The target was Immunity protein 26 from Bradyrhizobium.

Target sequence: MQMKLPYEEGSIFAMPLRNGGFARGVVARSPRGGRVLLGYFFGARLETSASATLDDLHPNLAVAKIRFGDLGLIEGRWLVIGKVPNWHRKDWPIPDFVRRDPISRKAWLVRYLNDEPLRSVSEPLSGYDDMQLLESDGLYGAGAAEAKISKLLALQLN

Starting minibinder: SDEEELEEVRKKLQKLLDEAEKEISDDDEEFKNVLNDFKREFKKNLNNLEALKEILKEFKYFFKKF

In silico complex, binder last:
Amino acid sequence: MQMKLPYEEGSIFAMPLRNGGFARGVVARSPRGGRVLLGYFFGARLETSASATLDDLHPNLAVAKIRFGDLGLIEGRWLVIGKVPNWHRKDWPIPDFVRRDPISRKAWLVRYLNDEPLRSVSEPLSGYDDMQLLESDGLYGAGAAEAKISKLLALQLN
Amino acid sequence: SDEEELEEVRKKLQKLLDEAEKEISDDDEEFKNVLNDFKREFKKNLNNLEALKEILKEFKYFFKKF
């Protein structure tokens, strides 16, 4: 029997930033039992976690789209603050990713099923320096996601 | 030293990954895929103490069926 999760697909959450404030994110995929999710993360650092502008989160405005572990949500460190209005999973696709091995200098284009961020459907070999616009195929723990997004938004602190 | 702590975290994480691999059912592909994700993150971050500490925390949570 699965534990009741504090989030669902379409949930909007506030994730604390390393330099203070919060970034908003959306749970775009929550497979059975949760644990590894797909998240769209957004800019415009918030000073508080208050739910003020929840209807302006459009998929193409995300600063990052990553696979991440749900520990921050489970622990309550990342607060669920609302839900995307008129949620449709198809409007929030799973992007392609790239995996690079700097030692072997091999790289792979990694594609997931559009509804399952736990199961890649193909990993064809690619050029190491190709796919520069794709996110790295990795599993971001909650702390790693915080670090990544904090870094992306660092300019907004000045 | 940071090098001593790094080696301690590496050993601990390697031990937990090995134990998880022994206990996974052969037909639990989704759990196997997540375990492979953790192995790749471990390998990618072998020399990054902060990253390995966070991987360890996430792995302990994910593999908490003990």
């Amino acid at each position: 029997m699965q534990m009741k999760l504090p989030y669902e697909e379409g949930s909007i959450f506030a994730m604390p930033l390393r330099n203070g404030g919060f970034a908003r994110g959306v749970v775009a995929r929550s497979p059975r039992g949760g644990r590894v999710l797909l998240g769209y993360f957004f800019g415009a650092r918030l000073e508080t976690s208050a739910s003020a502008t929840l209807d302006d989160l459009h998929p193409n405005l995300a600063v990052a789209k990553i696979r991440f572990g749900d520990l921050g949500l489970i622990e309550g460190r990342w607060l669920v603050i609302g839900k995307v209005p008129n949620w449709h999973r198809k409007d929030w696709p799973i992007p392609d990713f790239v995996r690079r091995d700097p030692i072997s200098r091999k790289a792979w284009l990694v594609r997931y099923l559009n509804d399952e961020p736990l199961r890649s459907v193909s990993e064809p070999l690619s050029g190491y320096d190709d796919m520069q616009l794709l996110e790295s195929d990795g599993l971001y723990g909650a702390g790693a996601a915080e670090a990544k997004i904090s870094k992306l938004l660092a300019l907004q602190l000045n | 030293s940071d090098e001593e702590e790094l080696e301690e975290v590496r050993k601990k994480l390697q031990k937990l990954l090995d134990e998880a691999e022994k206990e996974i059912s052969d037909d639990d592909e989704e759990f196997k895929n997540v375990l492979n994700d953790f192995k790749r993150e471990f390998k990618k971050n072998l020399n990054n103490l902060e990253a390995l500490k966070e991987i360890l925390k996430e792995f302990k949570y994910f593999f908490k069926k003990f």

All the structures and binding effects here came from computer prediction, not from laboratory measurement.

## Variant 1: E41R/E58Q

Upon the double replacement E41R/E58Q, the complex was predicted to form far less readily. In the starting binder, E41 on helix 2 lay against target L139, while E58 on helix 3 lay against target L71 and G141. Each also hydrogen-bonded to the target's backbone, at L139 and A142 respectively. The variant had no reliable placement, and we could not divide the blame between the replacements.

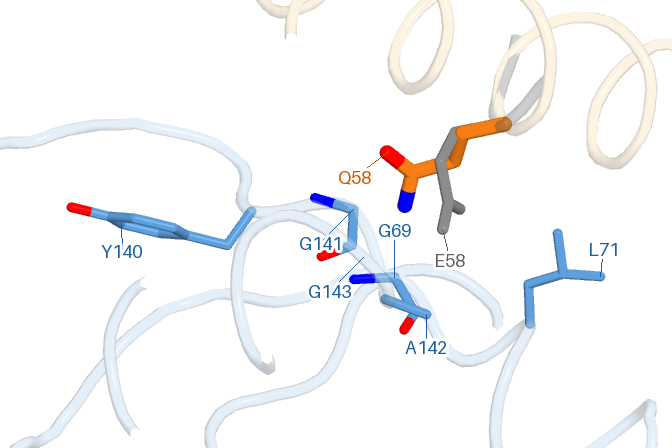
E58Q laid onto the earlier pose, with the old side chain gray, the new one orange, and target residues including L71, G141 and A142 blue. Only one of the repeated predictions is pictured each time, with dashes for its possible hydrogen bonds; the text goes by what most predictions agree on, which may be fewer bonds.

## Variant 2: E58N

Given E58N, the variant was expected to fall far short of the running best in binding. Its position on the target was uncertain. Asparagine is shorter than glutamate and uncharged, so it may have failed to preserve the hydrogen bond to the backbone of target A142.

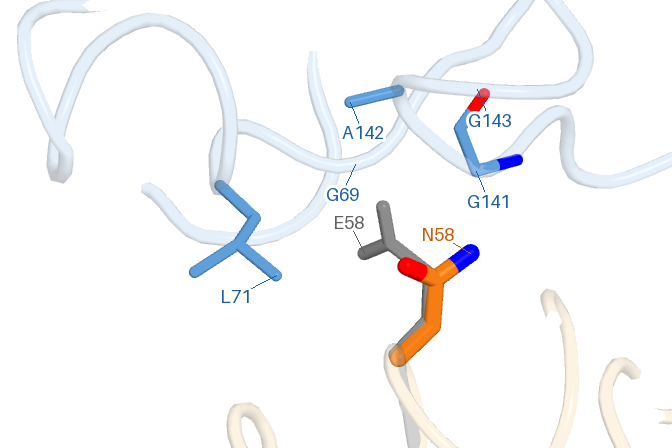
E58N laid onto the earlier pose, near target L71, G141 and A142.

## Variant 3: Y61F

Y61F against the running best gave the predicted advantage to the running best. On helix 3, binder Y61 had rested against target L71 and I74. Phenylalanine kept the ring, yet no dependable pose emerged. That suggested a role for the hydroxyl, although the starting contacts did not explain it.

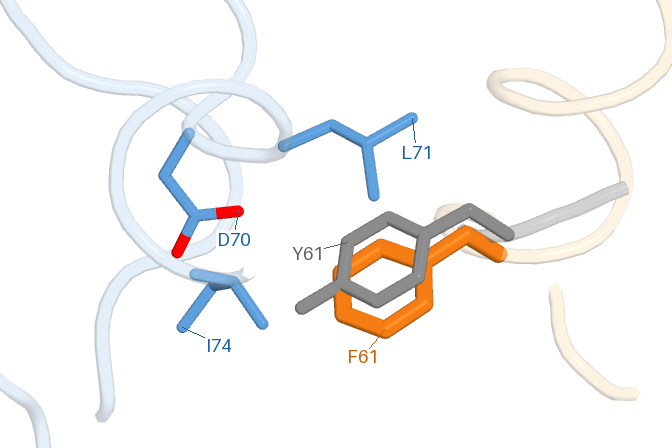
Y61F beside target D70, L71 and I74.

## Variant 4: E50K/E54H

The computed binding outcome for E50K/E54H, compared with the running best, was a loss. Both helix 3 glutamates had formed salt bridges with target R18, and binder E54 also touched target G143. The new contacts were unresolved, but removing two acids and adding a lysine near an arginine plausibly spoiled the charge match.

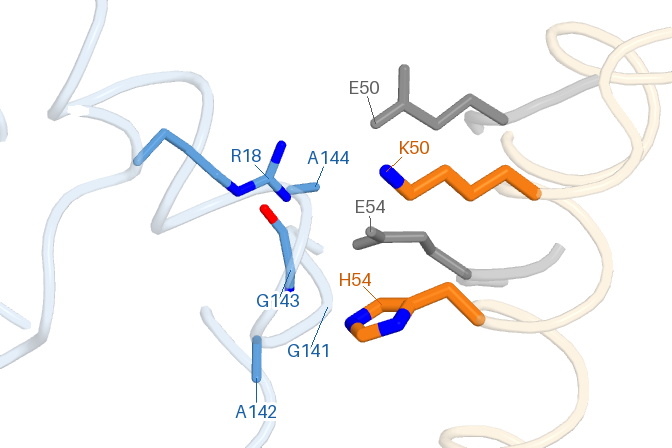
E50K/E54H with target R18 and G141 through A144.

## Variant 5: E41K

E41K was thought to leave the binder less able to bind, and the prediction settled on no clear pose. Lysine cannot accept a hydrogen bond as glutamate can, so it may have given up the link to the backbone of target L139.

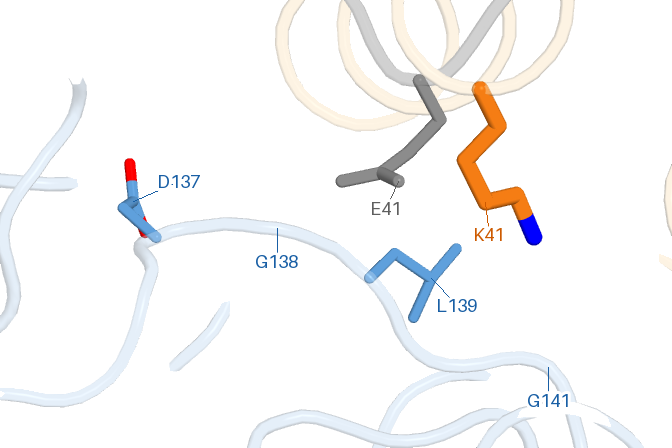
E41K near target D137, G138, L139 and G141.

## Variant 6: D37E

Per the model, D37E probably lowered affinity. Binder D37, on helix 2, had paired with target R67 and leaned on target L139. The variant could not be placed with confidence. Since the charge was unchanged, the extra methylene presumably fitted this spot poorly.

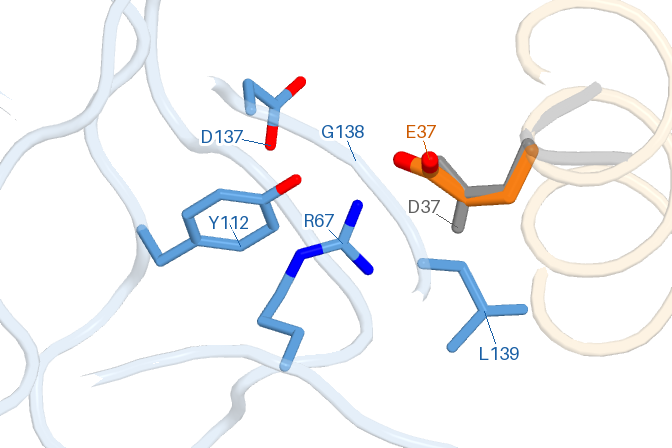
D37E laid onto the earlier pose, near target R67, D137 and L139.

## Variant 7: F38A

With F38A, the modelled complex formed less readily. The ring of binder F38, on helix 2, had made a hydrophobic contact with target L139. Alanine's lone methyl was probably too small to replace it, though there was no trustworthy pose to check.

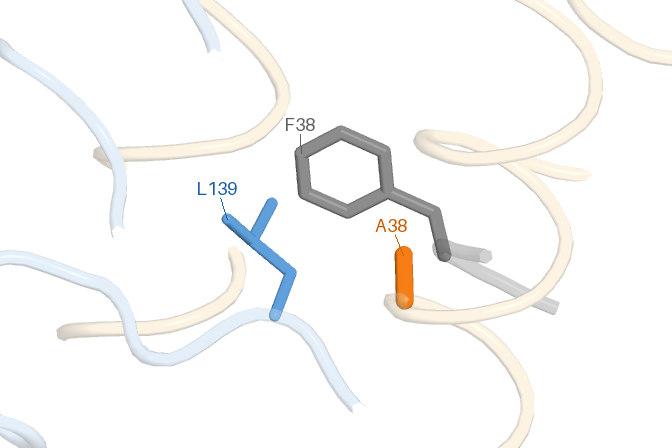
F38A beside target L139.

## Variant 8: N33I/E41R

Given N33I/E41R, binding was expected to fall short of the running best. Binder N33, on helix 2, had only grazed target L118 and R119, while binder E41 had bonded to the target's backbone. The new arrangement was uncertain. Every variant with a positive residue at position 41 had now lost ground, although only E41K tested one alone.

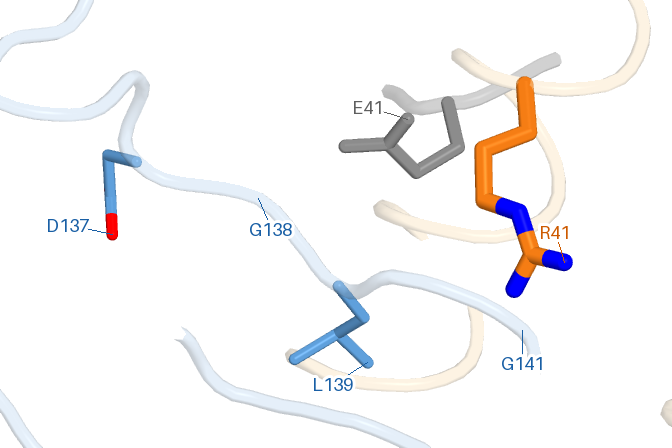
E41R near target D137, G138, L139 and G141.

## Variant 9: F62M

F62M against the running best gave the predicted advantage to the variant. On helix 3, phenylalanine had contacted target R35, whereas methionine reached both R35 and V36, perhaps because its flexible chain followed the surface better. Elsewhere, binder Y61 gained a hydrogen bond to target D70, and binder D37 no longer sat close to the like charge of target D137. F62M was carried forward.

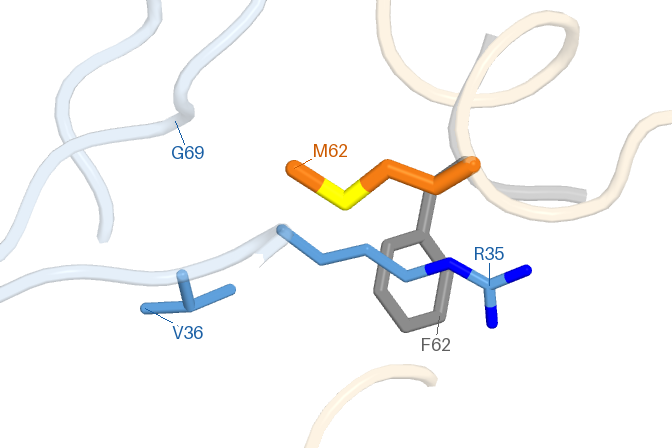
F62M with target R35, V36 and G69.

## Variant 10: Y61V

For Y61V, the computed outcome against the new running best was a large loss in binding. Binder Y61 had been lying across target D70, L71 and I74 and hydrogen-bonding to D70. No convincing pose remained, and valine likely lacked both the reach and the polar tip for that job.

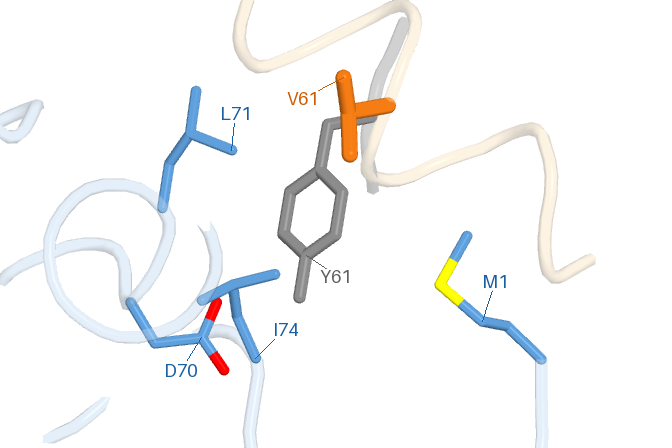
Y61V laid onto the earlier pose, near target D70, L71 and I74.

## Variant 11: E58S/Y61F

E58S/Y61F was predicted to leave the binder less able to bind. Serine shortened the side chain that had reached the backbone of target A142, and phenylalanine removed the hydroxyl available to target D70. With the placement in doubt, either could have been responsible, and both positions had already suffered from single replacements.

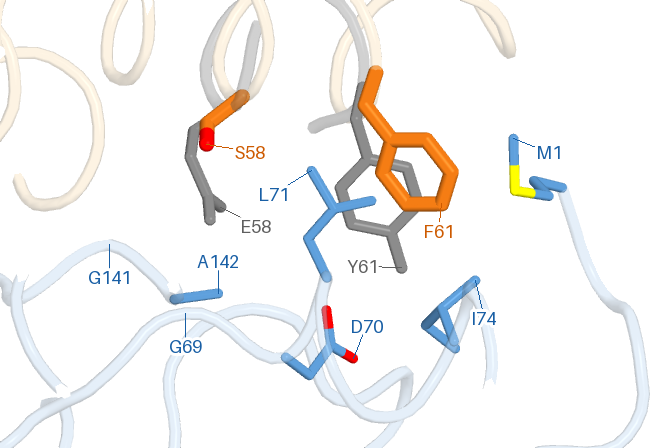
E58S/Y61F laid onto the earlier pose, near target D70, L71, I74 and A142.

## Variant 12: K57N/Y61I

According to the model, K57N/Y61I probably lowered affinity sharply. Binder K57, on helix 3, had touched target L71 and formed a salt bridge with target E75, despite the nearby positive charge of target R77. No firm pose was found. Losing that bridge may have hurt, but losing the tyrosine might have been enough by itself.

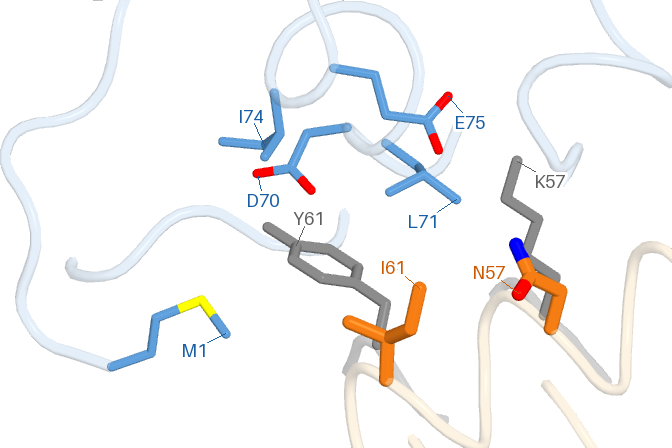
K57N/Y61I laid onto the earlier pose, near target D70, L71, I74 and E75.

## Variant 13: E54D

Upon E54D, the complex was predicted to form about as readily. In the running best, binder E54 only brushed target G143. Aspartate settled against target G141 and G143 and hydrogen-bonded to the backbone of G143 and A144. Binder V34 also met target L118, and binder E50 regained its bridge to target R18. However, binder Y61 lost its hydrogen bond to target D70, possibly cancelling those gains. The replacement was not kept.

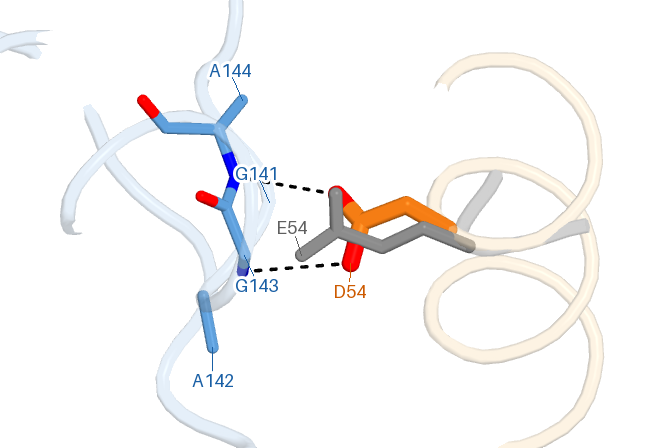
E54D beside target G141 through A144.

## Variant 14: V34I

Given V34I, the variant was expected to surpass the running best in binding. On helix 2, valine had scarcely reached target V36, while isoleucine sat against both R35 and V36. One more carbon seemed to fill a gap, on the same patch that binder M62 touched. V34I joined F62M in the running best.

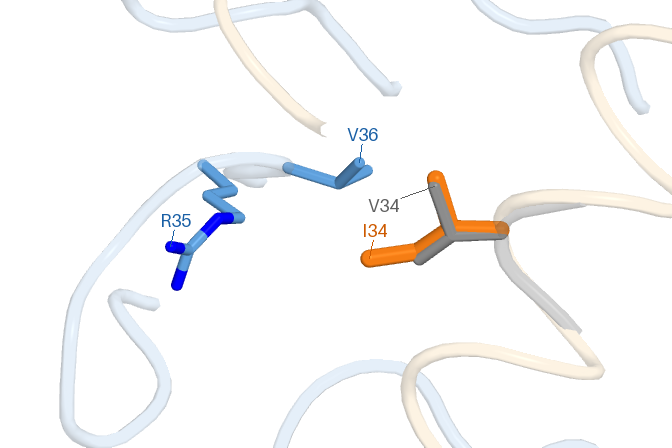
V34I with target R35 and V36.

## Variant 15: N33L

Between N33L and the running best, predicted binding favored the running best. Binder N33 had no persistent contact at this stage, and leucine merely skimmed the target around R67, L118 and L139. The whole binder shifted, gaining contacts with target L118, L139 and A142. But binder F31 and I34 left target R35, and binder D37 lost its salt bridge to target R67, which was apparently a poor trade.

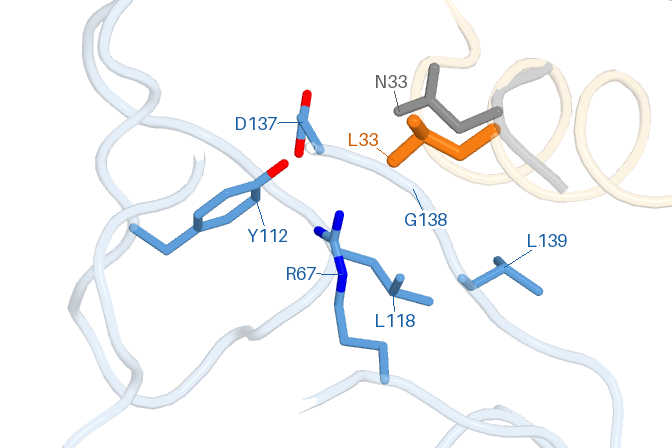
N33L, with the old binder laid onto the new pose, near target R67, Y112, L118 and L139.

## Variant 16: E41W/E50W

The modelled binding outcome for E41W/E50W, relative to the running best, was a large loss. Binder W41 covered target L139 and G141 but gave up glutamate's hydrogen bond to the backbone. Binder W50 touched target G143, where E50 had by then lacked a stable partner. Binder N33 gained a bond to the backbone of target L118, while binder Y61 stopped resting on target D70. These contacts did not readily explain so large a drop.

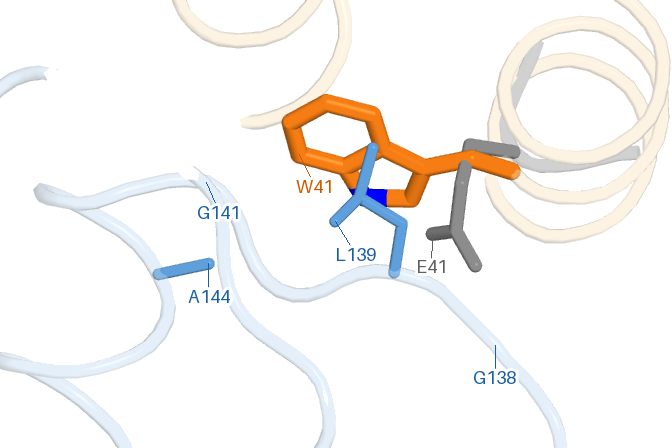
E41W near target G138, L139, G141 and A144.

## Variant 17: D37L

D37L was predicted to leave the binder less able to hold the target. Leucine lay against target R67, G138 and L139, but could not form aspartate's salt bridge to R67. Binder Y61 also lost its hold on target D70. New contacts from binder E30 and N33 to target L118 apparently could not make up for those polar interactions.

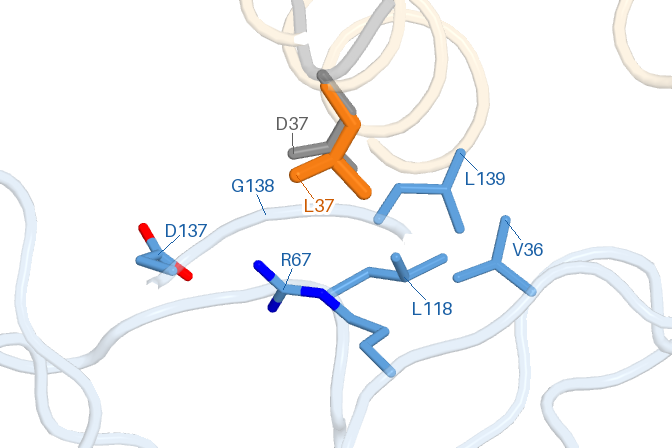
D37L among target residues including R67, G138 and L139.

## Variant 18: F31D/E41W

Per the model, F31D/E41W probably boosted affinity greatly. On helix 2, binder F31 had leaned on target R35, and aspartate turned that contact into a salt bridge. Binder W41 again exchanged a hydrogen bond for coverage of target L139 and G141. Further salt bridges linked binder E29 to target R119 and binder E30 to target R35, and binder E54 met target G141.

W41 had made the same contacts in the unsuccessful E41W/E50W, so the charge pairing was a tempting explanation. Neither replacement was tested alone, however, and both were carried forward.

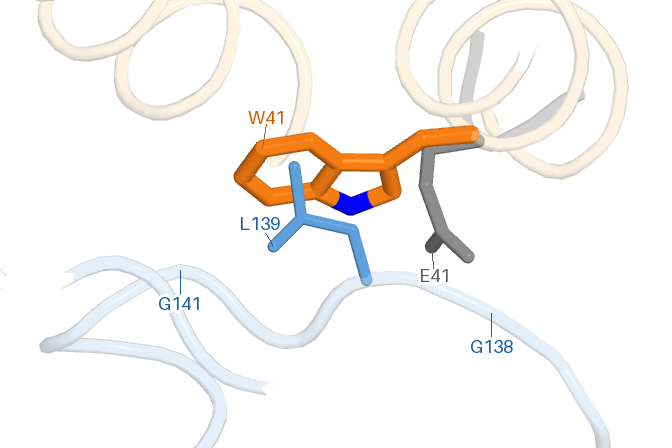
E41W beside target G138, L139 and G141.

## What this target wanted

The overall best design was F31D/V34I/E41W/M62's parent replacement F62M, with a confidently modelled interface and predicted binding far better than the start.

Final sequence: SDEEELEEVRKKLQKLLDEAEKEISDDDEEDKNILNDFKRWFKKNLNNLEALKEILKEFKYMFKKF

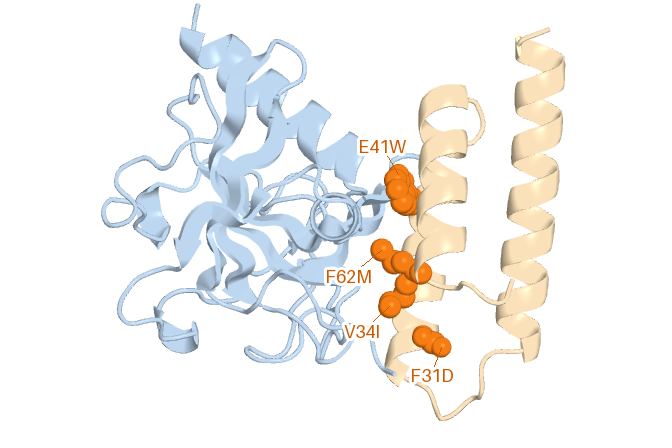
The whole final complex, with the target pale blue, the binder pale orange, and side chains that differ from the start as orange spheres.

On binder helix 2, the predictions favored acids facing the target's arginines: E29 at R119, E30 and D31 at R35, and D37 at R67. They also favored substantial hydrophobic side chains, with binder I34 and M62 on target R35 and V36, and binder F38 on target L139. Binder W41 shared that leucine, but was favored only together with D31.

On helix 3, they favored keeping binder E58 for the backbone of target A142, and binder Y61, with both ring and hydroxyl, for target D70, L71 and I74. Binder K57 stayed paired with target E75, and either acid served at binder position 54.

The predictions argued against a positive charge at binder position 41, shorter side chains at 38 or 58, leucine at 33, glutamate or leucine at 37, and every replacement tried for Y61. Added contacts tended not to help when they cost the salt bridge to target R67 or the hold on target D70.